The target is a bacterial four helix bundle protein, possibly a single domain of it.

Target sequence: MGNYKELIVWQKSVDLVTDIYSCTKNFPKEELYSLTSQIRRSSISIPSNIAEGHSRRSQIDYLQFLKIARGSCAEFETQLIISKNLNYLNTDEFDHLSKKSEEIAKMLNALITKLQTNS

Starting nanobody, numbered sequentially along the chain: QVQLQESGGGLVQAGGSLRLSCAASGRTSSIYYYGWFRQAPGKEREFVAAISYLSGITKYVDSVKGRFTISRDNSKNTVYLEMNSLKPEDTAVYYCGAREEWSEDRSRPENYSYWGQGTQVTVSS

Co-folded model of the target and the binder:
């Protein structure tokens, strides 16, 4: 039950969540229950699904949760692009967050591929 | 590449205050963390404080907690170290460091990829 905290992809995903909470403090108040809550929820879902899948005793279940985490990455990236288009994020913030999201998605894809190949 | 340049060092009386600056240039949006370290003559480089580039989460060595404040202004690509209640034992060359990869332990100098040239802080009694 505690080994998921050693996963680099989980650690990086948690770091991404803290970045998002920091950046979204400056989003307009009218977004609090809209875009702000949505992007925070999708970002949290990434490490949450990695941890849940890793805690299961079945590699089939682990794979399924990793795919959910990957889907949350896509949802998050969409909301990140929307946030940039609305000028809620500047270019440097967007580039930084996009790089982190891309790294996490690549790590998830590699792990998913490895589990599918070895199963 | 990232280049770092420290400034703001000098001579100050014990109990005094000083503000260090670290100007970053190059591909600064790739930085995960900045750090301040210090080195007294004949000693190894010691961790002082670190700050996450985007989230602003900080870490301090225990000996400076409550006296030093690390901050950053990403619009100016600058990291600051506000030093208050300075003591003679704070005398050292202060170095700014930057890391382009995620690392759990920001207190180790080997986890930093770029360094400035250093700025001298001398605290007289």
């Amino acid at each position: 039950m505690g080994n998921y905290k050693e996963l680099i992809v989980w650690q990086k995903s948690v770091d991404l969540v803290t970045d998002i909470y920091s950046c979204t403090k400056n989003f307009p108040k009218e977004e609090l229950y809209s875009l702000t809550s949505q992007i925070r929820r999708s970002s949290i879902s990434i490490p949450s699904n990695i941890a849940e899948g890793h805690s299961r005793r079945s590699q089939i279940d682990y794979l399924q949760f990793l795919k959910i985490a990957r889907g949350s990455c896509a949802e998050f990236e969409t909301q990140l692009i929307i946030s940039k288009n609305l000028n809620y994020l500047n270019t440097d913030e967007f580039d930084h967050l996009s790089k982190k999201s891309e790294e996490i998605a690549k790590m998830l894809n590699a792990l998913i591929t490895k589990l599918q190949t070895n199963s | 590449q990232v280049q770092l340049q420290e400034s703001g060092g000098g001579l100050v009386q014990a109990g005094g205050s000083l503000r260090l600056s670290c100007a970053a240039s190059g591909r600064t949006s790739s930085i995960y963390y900045y750090g301040w370290f210090r080195q007294a003559p004949g000693k190894e480089r010691e961790f002082v404080a670190a700050i996450s580039y985007l989230s602003g989460i900080t870490k301090y060595v225990d000996s400076v907690k409550g006296r030093f404040t690390i901050s950053r202004d990403n619009s100016k690509n600058t990291v600051y170290l506000e030093m208050n209640s300075l003591k003679p034992e704070d005398t050292a060359v202060y170095y700014c460091g930057a890391r382009e990869e995620w690392s759990e332990d920001r207190s180790r100098p080997e986890n930093y990829s770029y360094w400035g040239q250093g700025t001298q802080v001398t605290v007289s009694s």

Every structure here is computed, and each effect on binding comes from a calculated interface score rather than an experiment.

## Round 1: Position 32

Q: What happens when the nanobody's Tyr32, in CDR1, is mutated to Ser?

A: The modelled interaction gets far weaker, and the starting design remains the incumbent. Tyr32 rests against target Lys100 and hydrogen bonds to target Glu103. The variant has no reliable pose, but serine is probably too short for either job.

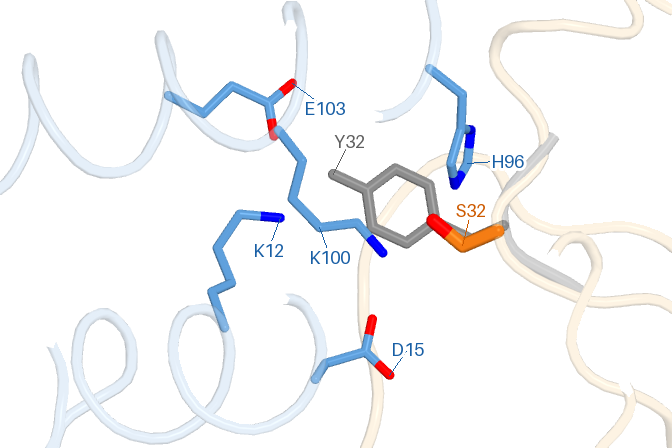
Tyr32 (gray) to Ser (orange), with target residues including Lys100 and Glu103 in blue. The close-ups each come from a single predicted structure, whose polar contacts are dashed; some don't hold up in repeat predictions, and the text doesn't count them.

## Round 2: Position 57

Q: How does Ile57 to Phe, in CDR2, fare?

A: It is far inferior by the score. Ile57 lies against target Thr18, whereas the Phe variant cannot be placed confidently. A larger, rigid ring may not fit there.

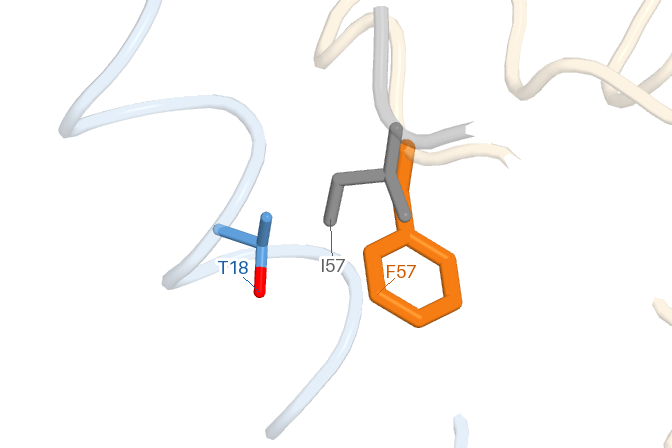
Ile57 to Phe beside target Thr18.

## Round 3: Position 32

Q: What does Tyr32 to Arg do?

A: It greatly weakens the modelled interaction, leaving no trustworthy pose. Arginine could in principle pair with target Glu103, but it would bring positive charge near target Lys100 and give up the ring that packs there.

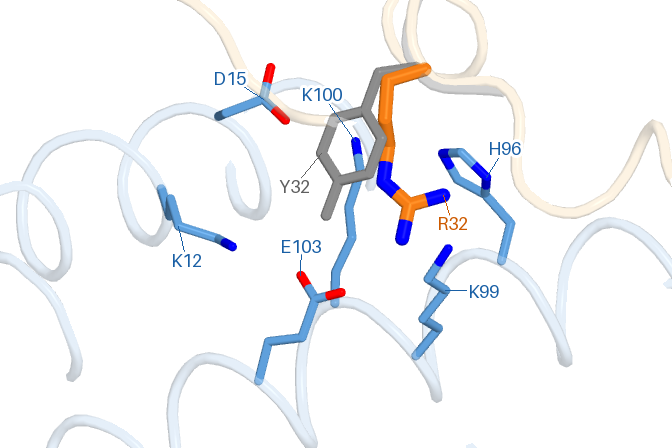
Tyr32 to Arg, overlaid on the earlier pose near target Lys100 and Glu103.

## Round 4: Position 55

Q: What follows from Ser55 to Ala, in CDR2?

A: The modelled interaction gets stronger, and Ala55 joins the incumbent. Alanine gives up serine's packing against target Asp19 but keeps the backbone hydrogen bond to it and the contact with target Thr18, so the hydroxyl appears dispensable. Nanobody Tyr53 also gains packing and a hydrogen bond with target Asp92, which may contribute.

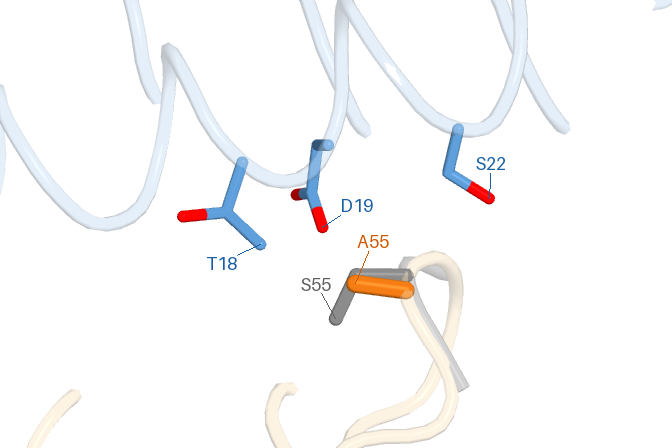
Ser55 to Ala beside target Thr18, Asp19 and Ser22.

## Round 5: Three CDR2 positions

Q: How do Tyr53 to Asn, Leu54 to His and Ala55 to Asn fare together?

A: By the score they are far inferior, and the pose is uncertain. In the incumbent, Tyr53 meets target Asp92 and His96, Leu54 lies against target Asp19, His96 and Leu97, and Ala55 touches target Thr18. More polar side chains may spoil this packing, though no single mutation can be blamed.

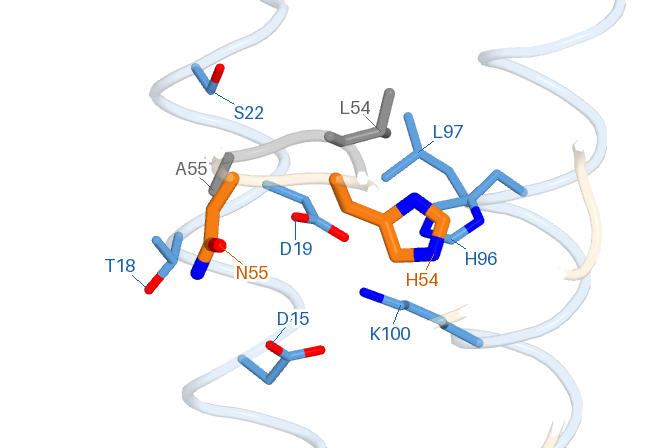
Leu54 to His and Ala55 to Asn, overlaid on the earlier pose near target Thr18, Asp19, His96 and Leu97.

## Round 6: Position 32

Q: What is the effect of Tyr32 to Glu?

A: The modelled interaction becomes much weaker. Glu32 forms a salt bridge with target Lys100, but it sits near the like charges of target Asp15 and Glu103, where tyrosine had hydrogen bonded to the latter. Nanobody Tyr53 also loses target Asp92. One salt bridge apparently cannot offset the repulsion and the missing ring.

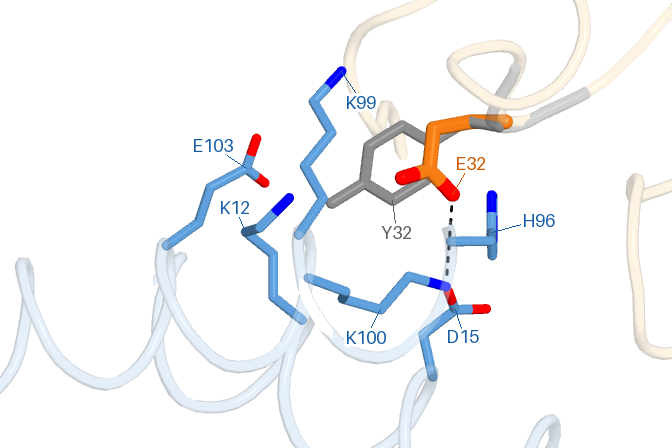
Tyr32 to Glu among target Asp15, Lys100 and Glu103.

## Round 7: Positions 31, 53 and 104

Q: What about Ile31 to Leu, Tyr53 to Arg and Glu104 to Phe?

A: The combination is far inferior by the score and yields no dependable pose. Ile31 only grazes target His96, as CDR3's Glu104 does target Gln11. Tyr53, engaging target Asp92 and His96, has the most to lose, but its role is not isolated.

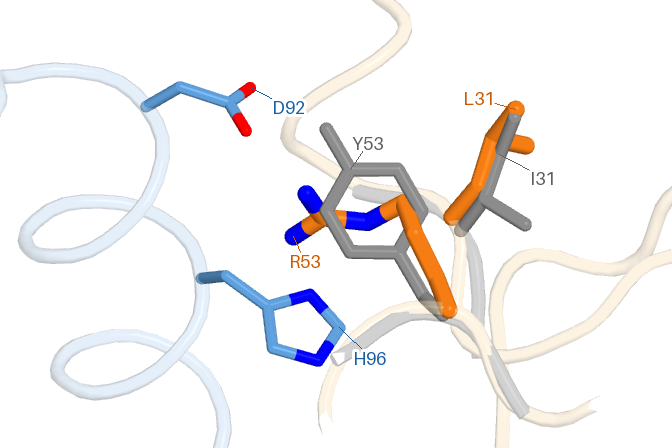
Tyr53 to Arg and Ile31 to Leu, overlaid on the earlier pose near target Asp92 and His96.

## Round 8: Position 32

Q: How does Tyr32 to Lys compare with the incumbent?

A: Its modelled interaction is far weaker, with no reliable placement. Neither charge, nor small polar serine, replaces tyrosine. The site probably favors a neutral ring against target Lys100 with a hydroxyl that reaches target Glu103.

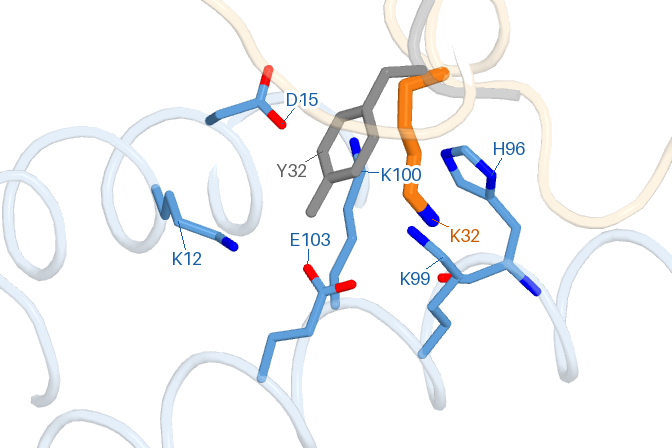
Tyr32 to Lys, overlaid on the earlier pose near target Lys12, Lys100 and Glu103.

## Round 9: Position 30

Q: What comes of Ser30 to Phe, in CDR1?

A: The modelled interaction gets weaker. Phe30 keeps serine's contact with target Lys99 and adds target Asp95, so the contacts alone do not explain the loss. A hydrophobic ring may be poorly suited to these charged neighbors.

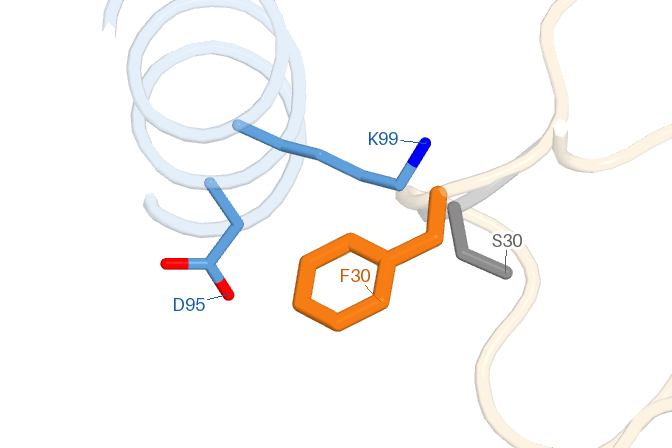
Ser30 to Phe beside target Asp95 and Lys99.

## Round 10: Position 31

Q: How does Ile31 to Met, in CDR1, fare?

A: It is superior by the score and enters the incumbent. Both residues merely brush target His96. Elsewhere, nanobody Glu104 gains a hydrogen bond to target Gln11, while Tyr53 loses its contacts with target Asp92. This trade offers no clear explanation for the gain.

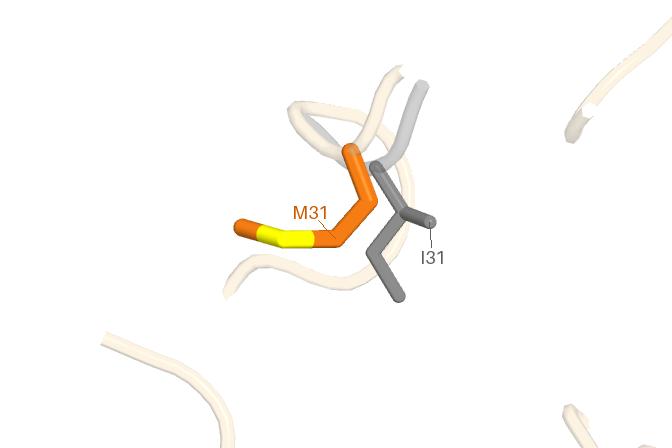
Ile31 to Met, with no target residue close enough to be drawn.

## Round 11: Positions 29, 53 and 54

Q: What happens with Ser29 to Asn, Tyr53 to Ile and Leu54 to Ala?

A: The modelled interaction weakens sharply, and no convincing pose emerges. All three original residues contact target His96, Ser29 through a backbone hydrogen bond. Alanine would probably also forfeit leucine's packing on target Asp19 and Leu97, although the three effects cannot be separated.

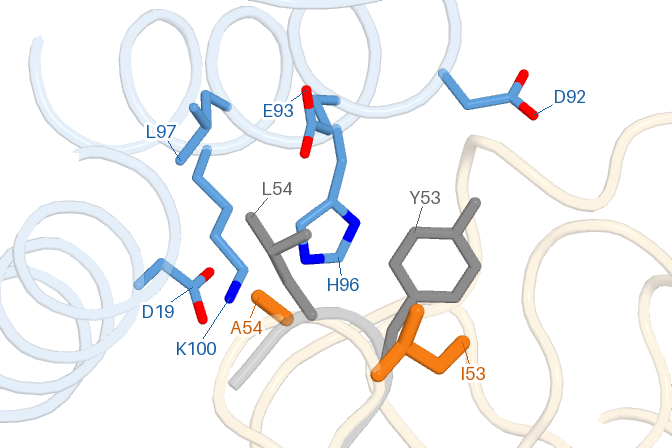
Leu54 to Ala and Tyr53 to Ile, overlaid on the earlier pose near target Asp19, His96 and Leu97.

## Round 12: Position 99

Q: What does the nanobody's Arg99 to Ser, in CDR3, do?

A: The score is essentially unchanged, and the incumbent stands. Neither residue makes a consistent contact with the target. Nanobody Tyr32 picks up a hydrogen bond to target Lys12, without evident benefit.

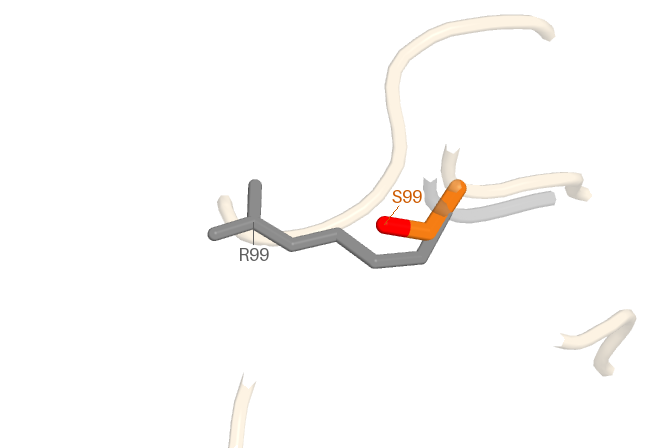
Arg99 to Ser, with no target residue near enough to show.

## Round 13: Positions 30, 53 and 104

Q: How do Ser30 to Gly, Tyr53 to Arg and Glu104 to Asp perform?

A: Together they are far inferior by the score, with the pose unresolved. At stake are Ser30's contact with target Lys99, Tyr53's with target His96 and Glu104's hydrogen bond to target Gln11. Every variant lacking Tyr53 has fared badly, which suggests its ring matters, but each carries other mutations too.

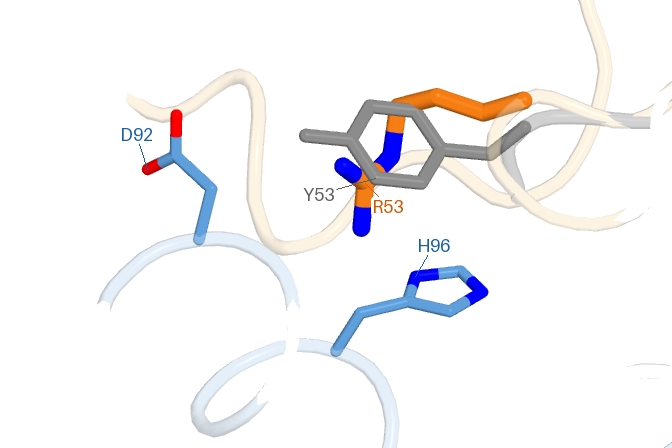
Tyr53 to Arg, overlaid on the earlier pose near target Asp92 and His96.

## Round 14: Positions 32, 54 and 100

Q: What results from the nanobody mutations Tyr32 to Trp, Leu54 to Tyr and Glu100 to Pro?

A: The modelled interaction is far weaker, and the variant cannot be positioned reliably. Tryptophan lacks the hydroxyl that meets target Glu103, and tyrosine may crowd leucine's site by target His96 and Leu97. Glu100 only skims target Lys99, but proline could reshape CDR3. Any of these might be responsible.

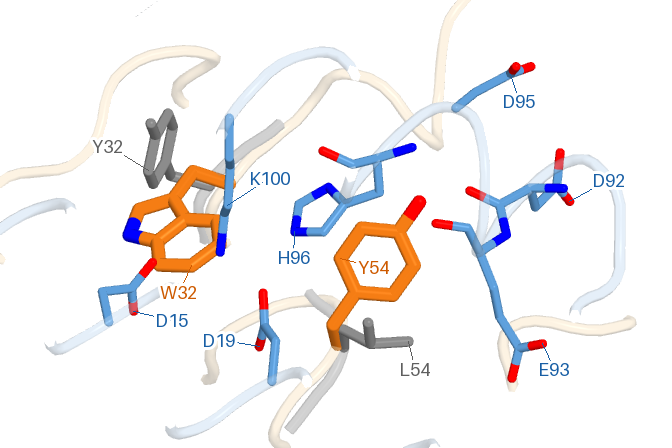
Leu54 to Tyr and Tyr32 to Trp, overlaid on the earlier pose near target Asp19, His96 and Lys100.

## Round 15: Positions 34, 99 and 104

Q: What about Tyr34 to Phe, Arg99 to Ser and Glu104 to Pro?

A: The modelled interaction gets stronger, and all three mutations are carried forward. Positions 34 and 99 have no consistent target contact before or after. Pro104 trades the hydrogen bond to target Gln11 for light touches on that residue and target Ile8. The contacts do not explain the gain; proline may steady CDR3, but no mutation earns sole credit.

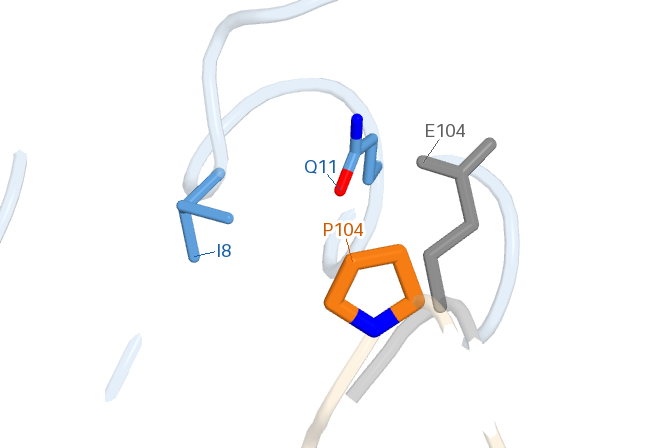
Glu104 to Pro beside target Ile8 and Gln11.

## Round 16: Position 104

Q: How does Pro104 to Val fare?

A: It is inferior by the score, so proline stays. Valine packs more fully against target Gln11, and nanobody Leu54 and Trp102 gain contacts. However, Trp102 loses target Ile8, and nanobody Ser30 and Glu100 both lose target Lys99. Proline may hold the loop in a more favorable arrangement.

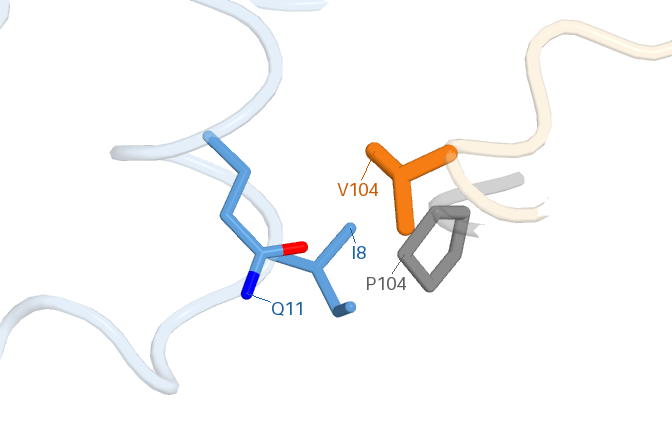
Pro104 to Val beside target Ile8 and Gln11.

## What this target wants

The best design is the round 15 incumbent, carrying Ile31 to Met, Tyr34 to Phe, Ser55 to Ala, Arg99 to Ser and Glu104 to Pro. Its modelled interaction is far stronger than the starting design's, and its interface is confidently predicted.

Final sequence: QVQLQESGGGLVQAGGSLRLSCAASGRTSSMYYFGWFRQAPGKEREFVAAISYLAGITKYVDSVKGRFTISRDNSKNTVYLEMNSLKPEDTAVYYCGASEEWSPDRSRPENYSYWGQGTQVTVSS

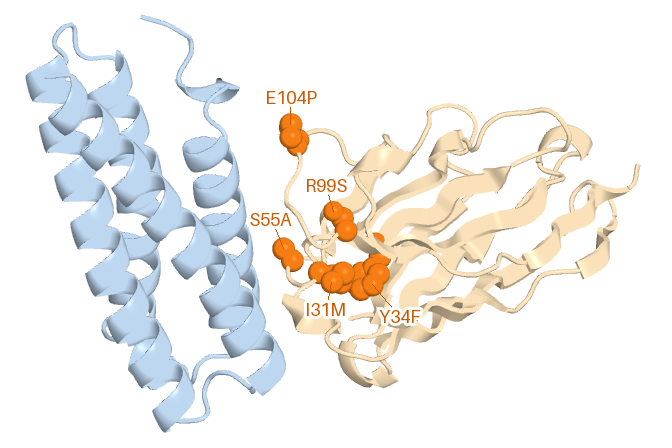
The final complex, with the target pale blue, the nanobody pale orange and side chains that differ from the start as orange spheres.

In CDR1, the predictions favor tyrosine at 32, packing on target Lys100 and hydrogen bonding to target Glu103. They prefer small serine at 30, beside target Lys99, and methionine at 31. The backbones of Ser29 and Met31 hydrogen bond to target His96.

In CDR2, they favor compact, nonpolar Ala55 and Ile57 against target Thr18, with Ala55's backbone bonding to target Asp19. Tyr53 and Leu54, which cover target His96, appear worth keeping, though they were only changed in combinations.

In CDR3, Trp102, never mutated, lies against target Ile8, Gln11 and Lys12, and Glu100 makes a backbone hydrogen bond to target Lys99. Proline is preferred over valine at 104.

The predictions argue against charged or small residues at 32, phenylalanine at 30 or 57, and replacing several of the residues around target His96 at once.